The target is a response regulatory domain-containing protein from Rhodospirillales. The site is a mostly helical surface with adjoining loops, and the binder is an antibody Fv whose VH and VL chains are each numbered sequentially. Every structure here is computed rather than measured, and every outcome reflects how a model rates the predicted interface.

Target sequence: MVIDDERTVLQALNLLLEMWGYRVVTAESEGEAVDRLSIAGETPHAILADYRLREGRTGVQAIDRIRAESGAEVPGVIITGDTSTEGLRDARARGLTVLQKPVLPPHLQAVLTKVLREQPAGTA

Starting design, the first reference: VH: QITLKESGPTLVKPTQTLTLTCTFSGFSPNAEWYLDSWIRQPPGKALEWLALIEAYGFTRNNPSLKSRLTVTKDTSKNQVVLTMTNMDPVDTATYYCARLDLLTMSDYWGQGTLVTVSS VL: DIQMTQSPSSLSTSVGDRVTITCRASQGIDGNLAWYQQKPGKAPKLLIYEASSLASGVASRFSGSGSGTDFTFTISSLQPEDVATYFCQQLKRIPLTFGQGTKLEIK

Predicted structure:
Amino acid sequence: MVIDDERTVLQALNLLLEMWGYRVVTAESEGEAVDRLSIAGETPHAILADYRLREGRTGVQAIDRIRAESGAEVPGVIITGDTSTEGLRDARARGLTVLQKPVLPPHLQAVLTKVLREQPAGTA
Amino acid sequence: QITLKESGPTLVKPTQTLTLTCTFSGFSPNAEWYLDSWIRQPPGKALEWLALIEAYGFTRNNPSLKSRLTVTKDTSKNQVVLTMTNMDPVDTATYYCARLDLLTMSDYWGQGTLVTVSS
Amino acid sequence: DIQMTQSPSSLSTSVGDRVTITCRASQGIDGNLAWYQQKPGKAPKLLIYEASSLASGVASRFSGSGSGTDFTFTISSLQPEDVATYFCQQLKRIPLTFGQGTKLEIK
């Protein structure tokens, strides 16, 4: 699952992740993410989210909601340009991996490979 | 000036292996957010996507042609190479290379090269 | 694989007329659709990306709309230089399939 409020970023990430062999569901908001996952009827193996979303929402909040609704500790990666310690602390308190902007494709691939390798059995 | 140029044979006999090279000019040597494609178009017919390769050499081939296609990248020469085995007259087409810049969603195409497969 | 179906397959109309071409995906592709123009003997040129976004340097008479499975490409006022074949391409799932094309001619 990829969550970002910019459509161009979602298209770029969808293409690159498809290229690497991931099955991708994209969303522009927390609410759209929950709706699309409900329609798919599956728990995602990982969530990649931009920290800042529209209307003051955060990717951390989106991951929290997806975890609560799925009943699973879905692994998450937060992408941020924010250097504030509060945003980093918020993400780390939830066991989320933080990836600072600018993001390079090899770093993103490495992070996703690690996150999916650590996933508990039976969430597939 | 940003350009792409396909090079290789224009006539191939059935069963031979086709090798096409795409040379990129005018792009930043350190660009990382792009996808390069091979696409073909039989005369008077639709475009068919053949393969993708990303900046670090990871590839995806069209499943219908997967065992026949190999795509490699030579970053030192700014080249992407398509190899297609066991050519058949139905593979007669204009072959294009293209680059999609993922940061701007701009695309760039070569002029294409017609490859004819006949005895 | 996601099949892309274009309609019509050909169209003949007059300079200044509004032109509409449709593209339908066999599965939902959100807004991951591009429109291309191809003039005879030339490579395709990107006109529209993300279903509705105008590519750099493309004239404002070109536009696109739609999401999900049904998409529309429009030329608001046809010009003589717009004689070409137009295709859609989906960018949601590999393989990145194209529509069969629409040949546009002037009466």

What does VH p.Leu52Ile do, where the leucine rests against target Met19?

Prediction: The substitution is tolerated, and the reference stays. Isoleucine still meets Met19, although VH Leu35 loses its contact with that residue.

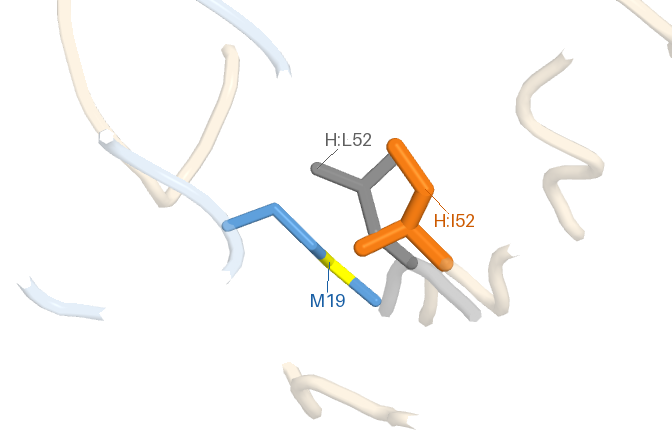
VH p.Leu52Ile beside target Met19, with the old side chain gray, the new one orange and the target blue. Dashes in these pictures mark polar contacts in a single prediction; only those that persist from model to model count as bonds in the text.

Does charge matter in VH p.Glu32Gln, where the glutamate lies against target Pro105?

Prediction: Computed affinity is essentially unchanged, so glutamate remains. Glutamine makes the same contact, suggesting that this packing needs no charge.

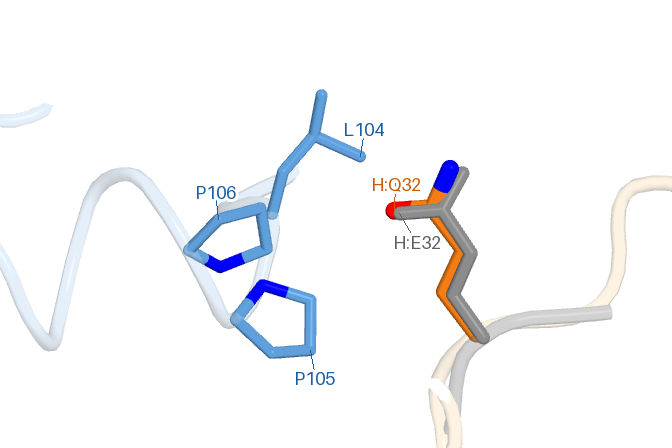
VH p.Glu32Gln with target Leu104, Pro105 and Pro106.

What about combining VH p.Glu32Leu, VH p.Leu52Tyr and VL p.Arg93Phe? The original VH residues touch target Pro105 and Met19, respectively. The arginine forms a salt bridge with target Glu18 and a hydrogen bond to the Val24 backbone.

Prediction: The calculation strongly disfavors this candidate, and it is dropped. The model cannot place the antibody reliably. Crowding by tyrosine or loss of arginine's polar contacts could contribute, but neither is tested alone.

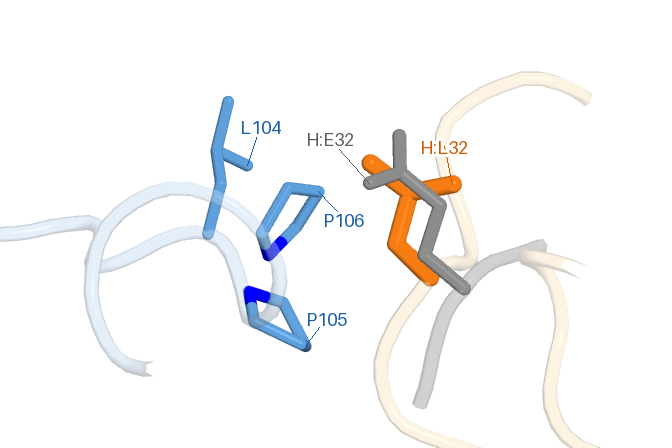
VH p.Glu32Leu with target Leu104, Pro105 and Pro106.

How does VL p.Leu96Phe fare, replacing a leucine that touches target Leu15?

Prediction: Modelled affinity holds steady, as does the reference. The ring reaches target Leu15 and Glu18, and VL Ser67 gains a hydrogen bond to target Arg36. Losses may offset this, including the VL Arg93 salt bridge and the hydrogen bond from VH Glu54 to target Trp20.

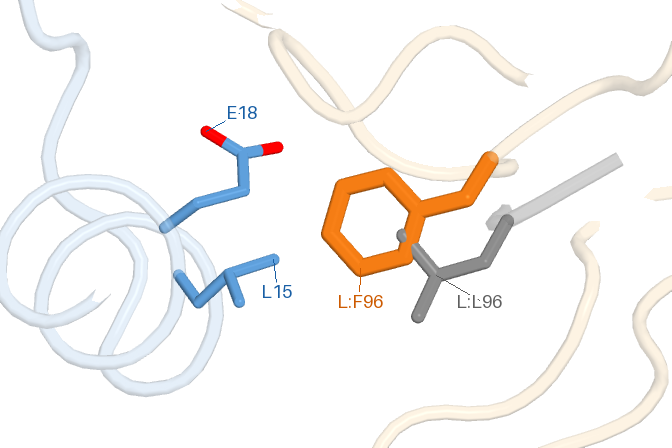
VL p.Leu96Phe with target Leu15 and Glu18.

What follows from VH p.Ile53Phe, VL p.Ser52Asp and VL p.Leu91Tyr together? The isoleucine grazes target Met19, the serine grazes Arg7, and the leucine packs against Leu15.

Prediction: Computed affinity falls sharply, and the reference stands. No dependable binding geometry emerges, so contacts cannot explain the result.

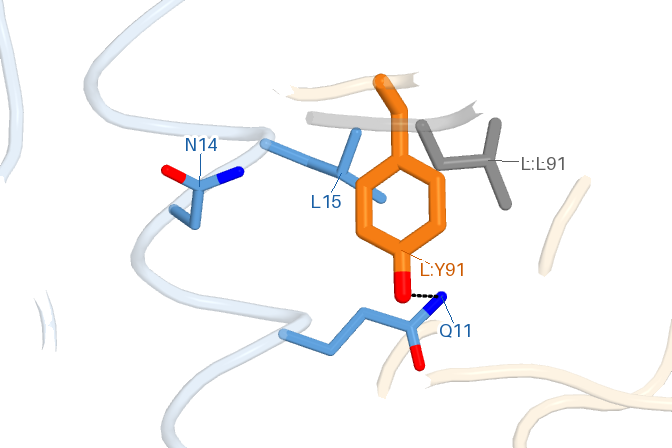
VL p.Leu91Tyr with target Gln11, Asn14 and Leu15.

What happens with VH p.Met105Leu, whose methionine in CDR-H3 lies across target Thr8, Gln11 and Ala12?

Prediction: The substitution is predicted to strengthen binding, and this candidate becomes the reference. Leucine keeps Thr8 and Gln11 but gives up Ala12, while VL Asn32 now meets Gln11. A shorter, less flexible hydrophobic side chain may fit this helix more neatly.

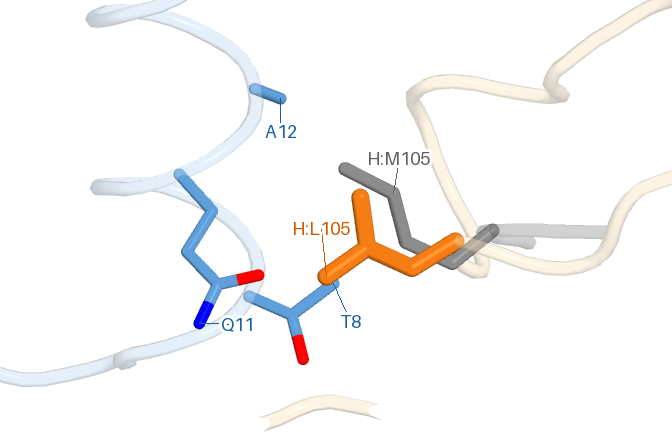
VH p.Met105Leu with target Thr8, Gln11 and Ala12.

How do VH p.Tyr56Asn, VH p.Leu105Asn and VL p.Ile94Tyr work together? The old tyrosine touches target Pro106, and the leucine Thr8 and Gln11. The isoleucine lies against target Glu18 and Met19, its backbone hydrogen-bonding to Glu18.

Prediction: Modelled affinity decreases, and none is kept. VH Asn56 retains Pro106, VH Asn105 hydrogen-bonds to Gln11, and VL Tyr94 keeps its packing while bonding to the target Leu15 backbone. The new hydrogen bonds may not repay the cost of taking polar groups out of water.

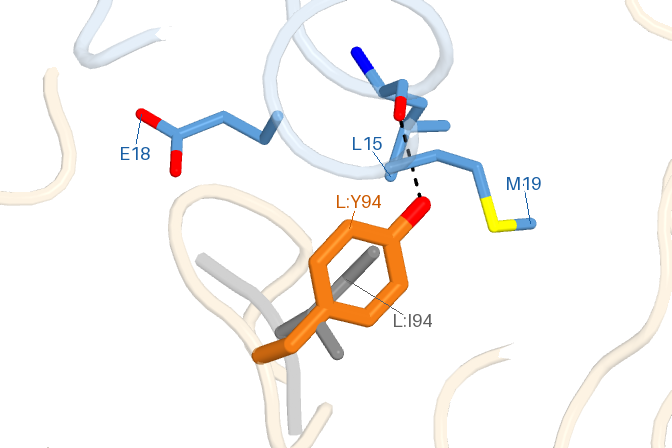
VL p.Ile94Tyr with target Leu15, Glu18 and Met19.

What does VH p.Tyr56Arg change, where the ring sits against target Pro106?

Prediction: The calculation has no clear preference, so tyrosine stays. Arginine keeps Pro106 and adds a hydrogen bond to target Gln109, perhaps worth too little to outweigh restraining such a flexible side chain.

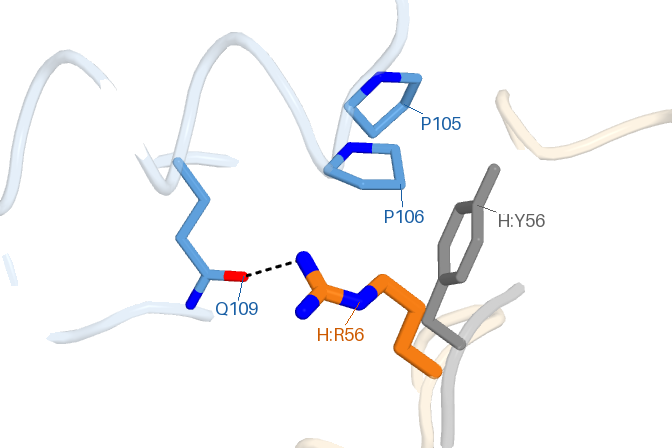
VH p.Tyr56Arg with target Pro105, Pro106 and Gln109.

And VL p.Lys92Tyr, where the lysine's backbone hydrogen-bonds to target Asn14?

Prediction: It is tolerated but not carried forward. The backbone bond survives, and the ring adds packing against Asn14. Losing the salt bridge between VL Arg93 and target Glu18 may cancel that gain.

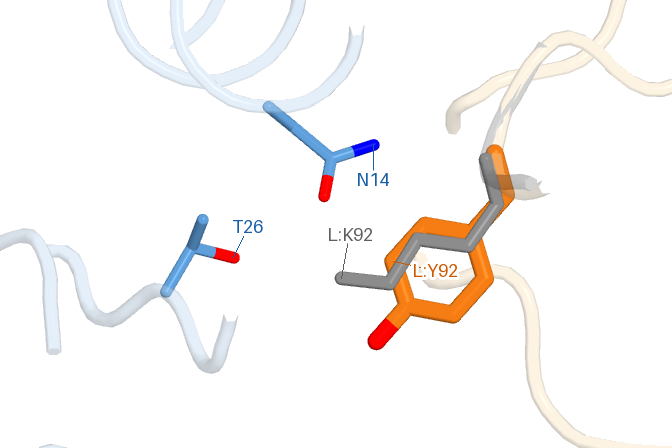
VL p.Lys92Tyr with target Asn14 and Thr26.

What comes of VH p.Glu54Asp, VL p.Gly31Tyr and VL p.Asn32Asp? The glutamate touches target Met19 and hydrogen-bonds to Trp20. The glycine only brushes target Gln11, while the asparagine packs against it.

Prediction: Computed affinity rises, and all three enter the reference. VH Asp54 keeps the Trp20 bond but leaves Met19, and VL Asp32 stays against Gln11. VL Tyr31 packs against target Arg7 and hydrogen-bonds to it. Aromatic rings often pair well with arginine, a plausible source of the gain, though the substitutions are not separated.

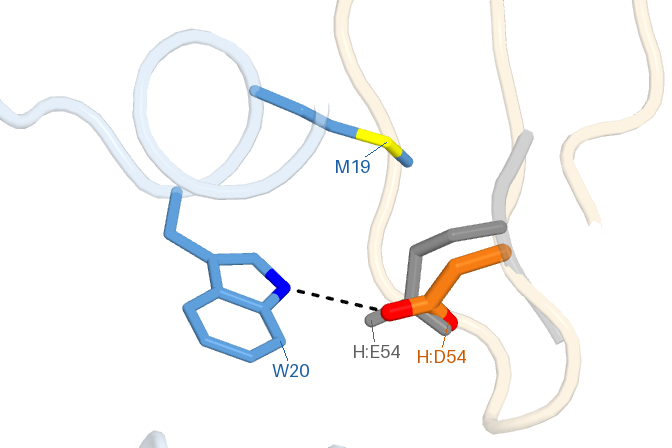
VH p.Glu54Asp with target Met19 and Trp20.

How does VH p.Glu32Gln behave in this reference, where the glutamate touches target Leu104 and Pro105?

Prediction: Expected affinity again barely moves, and glutamate is retained. Glutamine touches only Pro105, so the Leu104 contact seems to count for little.

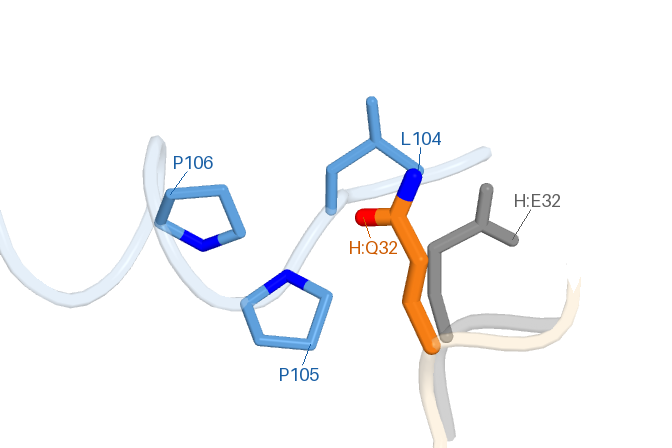
VH p.Glu32Gln beside target Leu104, Pro105 and Pro106.

What is the effect of VH p.Leu52Met, at the leucine bordering target Met19?

Prediction: The substitution is neutral in the calculation, leaving the reference unchanged. Methionine preserves the contact, apparently supplying a similar hydrophobic surface.

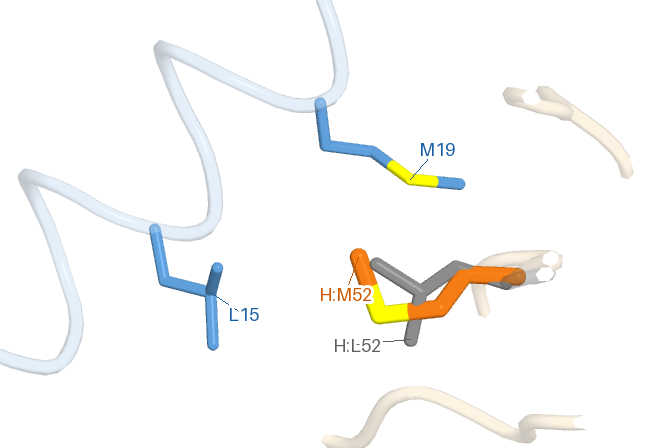
VH p.Leu52Met with target Leu15 and Met19.

Where do VH p.Leu52Pro, VH p.Leu105Ile and VL p.Tyr31Leu lead? The first leucine touches target Met19, the second Thr8 and Gln11, and the tyrosine both packs and hydrogen-bonds with target Arg7.

Prediction: The set is predicted to weaken binding and is discarded. Proline still meets Met19, but isoleucine loses Gln11, and VL Leu31 touches Arg7 without a hydrogen bond. Either loss could matter, as could backbone strain from proline.

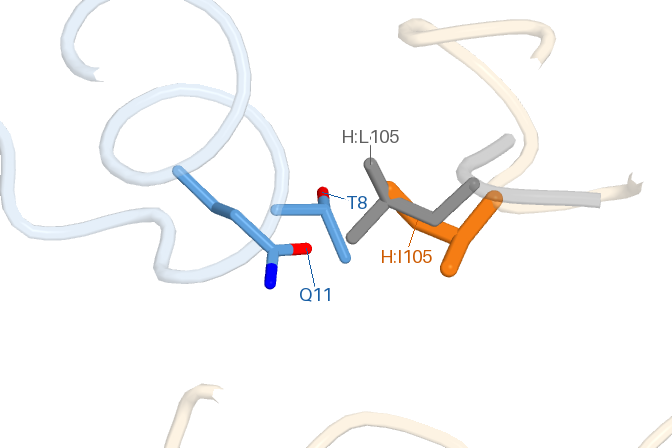
VH p.Leu105Ile with target Thr8 and Gln11.

What about VH p.Arg60Gly, VH p.Leu100Tyr and VL p.Leu91Ile? The arginine lies against target Met19 and hydrogen-bonds to its backbone. Both leucines skim target Leu15, the VL one also Gln11 and Asn14.

Prediction: Modelled affinity falls, so the reference holds. VH Tyr100 hydrogen-bonds to Gln11 and VL Ile91 packs against it, but glycine scarcely reaches Met19. The added contacts may not compensate for removing the arginine.

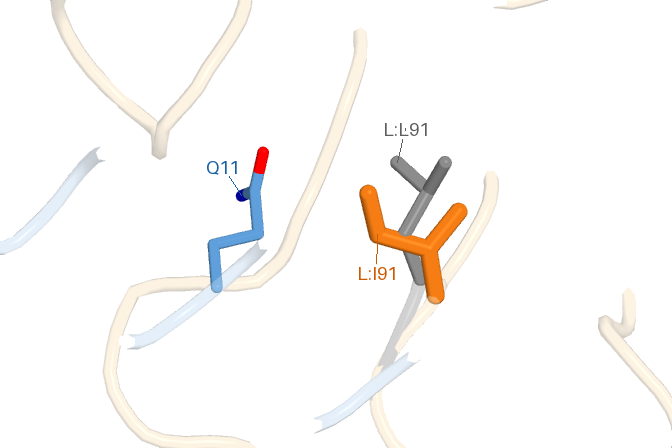
VL p.Leu91Ile with target Gln11.

How do VH p.Leu52Met, p.Tyr56Leu and p.Phe58Ala fare together in CDR-H2? The old leucine touches target Met19, the tyrosine Pro105 and Pro106, and the phenylalanine Met19 and Trp20.

Prediction: This candidate is favored by the calculation and becomes the reference. VH Met52 keeps Met19, while VH Ala58 makes only glancing contact. VH Leu56 retains both prolines and adds target Trp20 and Gln109, and VH Asp54 gains target Leu16. Since methionine alone is neutral, the gain probably involves the other substitutions, perhaps because removing the phenylalanine ring lets leucine settle against Trp20.

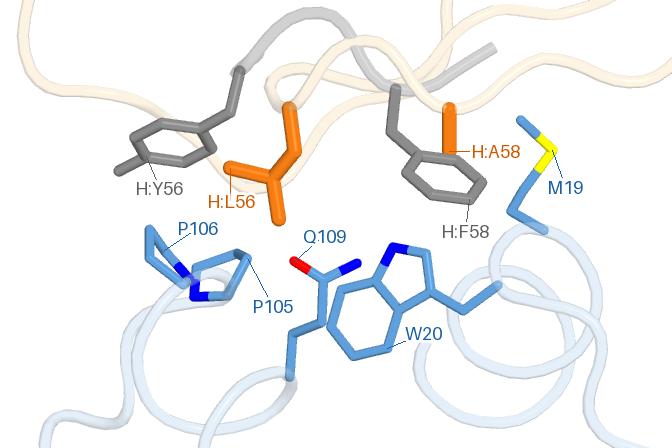
VH p.Tyr56Leu and p.Phe58Ala with target Met19, Trp20, Pro105, Pro106 and Gln109.

That candidate is the best overall, with predicted binding far stronger than at the start. It carries VH p.Leu52Met, p.Glu54Asp, p.Tyr56Leu, p.Phe58Ala and p.Met105Leu, plus VL p.Gly31Tyr and p.Asn32Asp.

Final design: VH: QITLKESGPTLVKPTQTLTLTCTFSGFSPNAEWYLDSWIRQPPGKALEWLAMIDALGATRNNPSLKSRLTVTKDTSKNQVVLTMTNMDPVDTATYYCARLDLLTLSDYWGQGTLVTVSS VL: DIQMTQSPSSLSTSVGDRVTITCRASQGIDYDLAWYQQKPGKAPKLLIYEASSLASGVASRFSGSGSGTDFTFTISSLQPEDVATYFCQQLKRIPLTFGQGTKLEIK

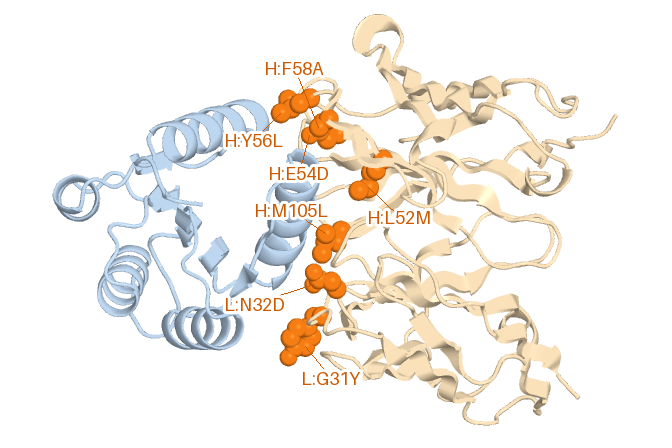
The final complex, with the target pale blue, the binder pale orange and side chains that differ from the start as orange spheres.

For this target, the predictions favor hydrophobic packing bordered by polar contacts. VH Trp33, Leu35 and Leu102, never varied here, together cover target Ala12, Leu13, Leu15, Leu16 and Met19. The clearest single preference is leucine over methionine at VH 105, against target Thr8 and Gln11. VH 52 accepts leucine, isoleucine or methionine beside target Met19, and VH 32 needs no charge.

Other preferences come as groups: leucine at VH 56 with a small neighbor at VH 58 near target Trp20, and tyrosine at VL 31 on target Arg7 with aspartates at VH 54 and VL 32. The favored design also retains VH Arg60 on the target Met19 backbone, and salt bridges from VL Arg93 to target Glu18 and VL Asp30 to target Arg36.

The calculation disfavors combinations that put tyrosine or proline at VH 52, asparagine or isoleucine at VH 105, or aromatic rings at VH 53 and VL 91, as well as those that remove VH Arg60 or VL Arg93, although no single culprit is isolated. An extra hydrogen bond or a larger ring is not in itself enough to raise predicted affinity.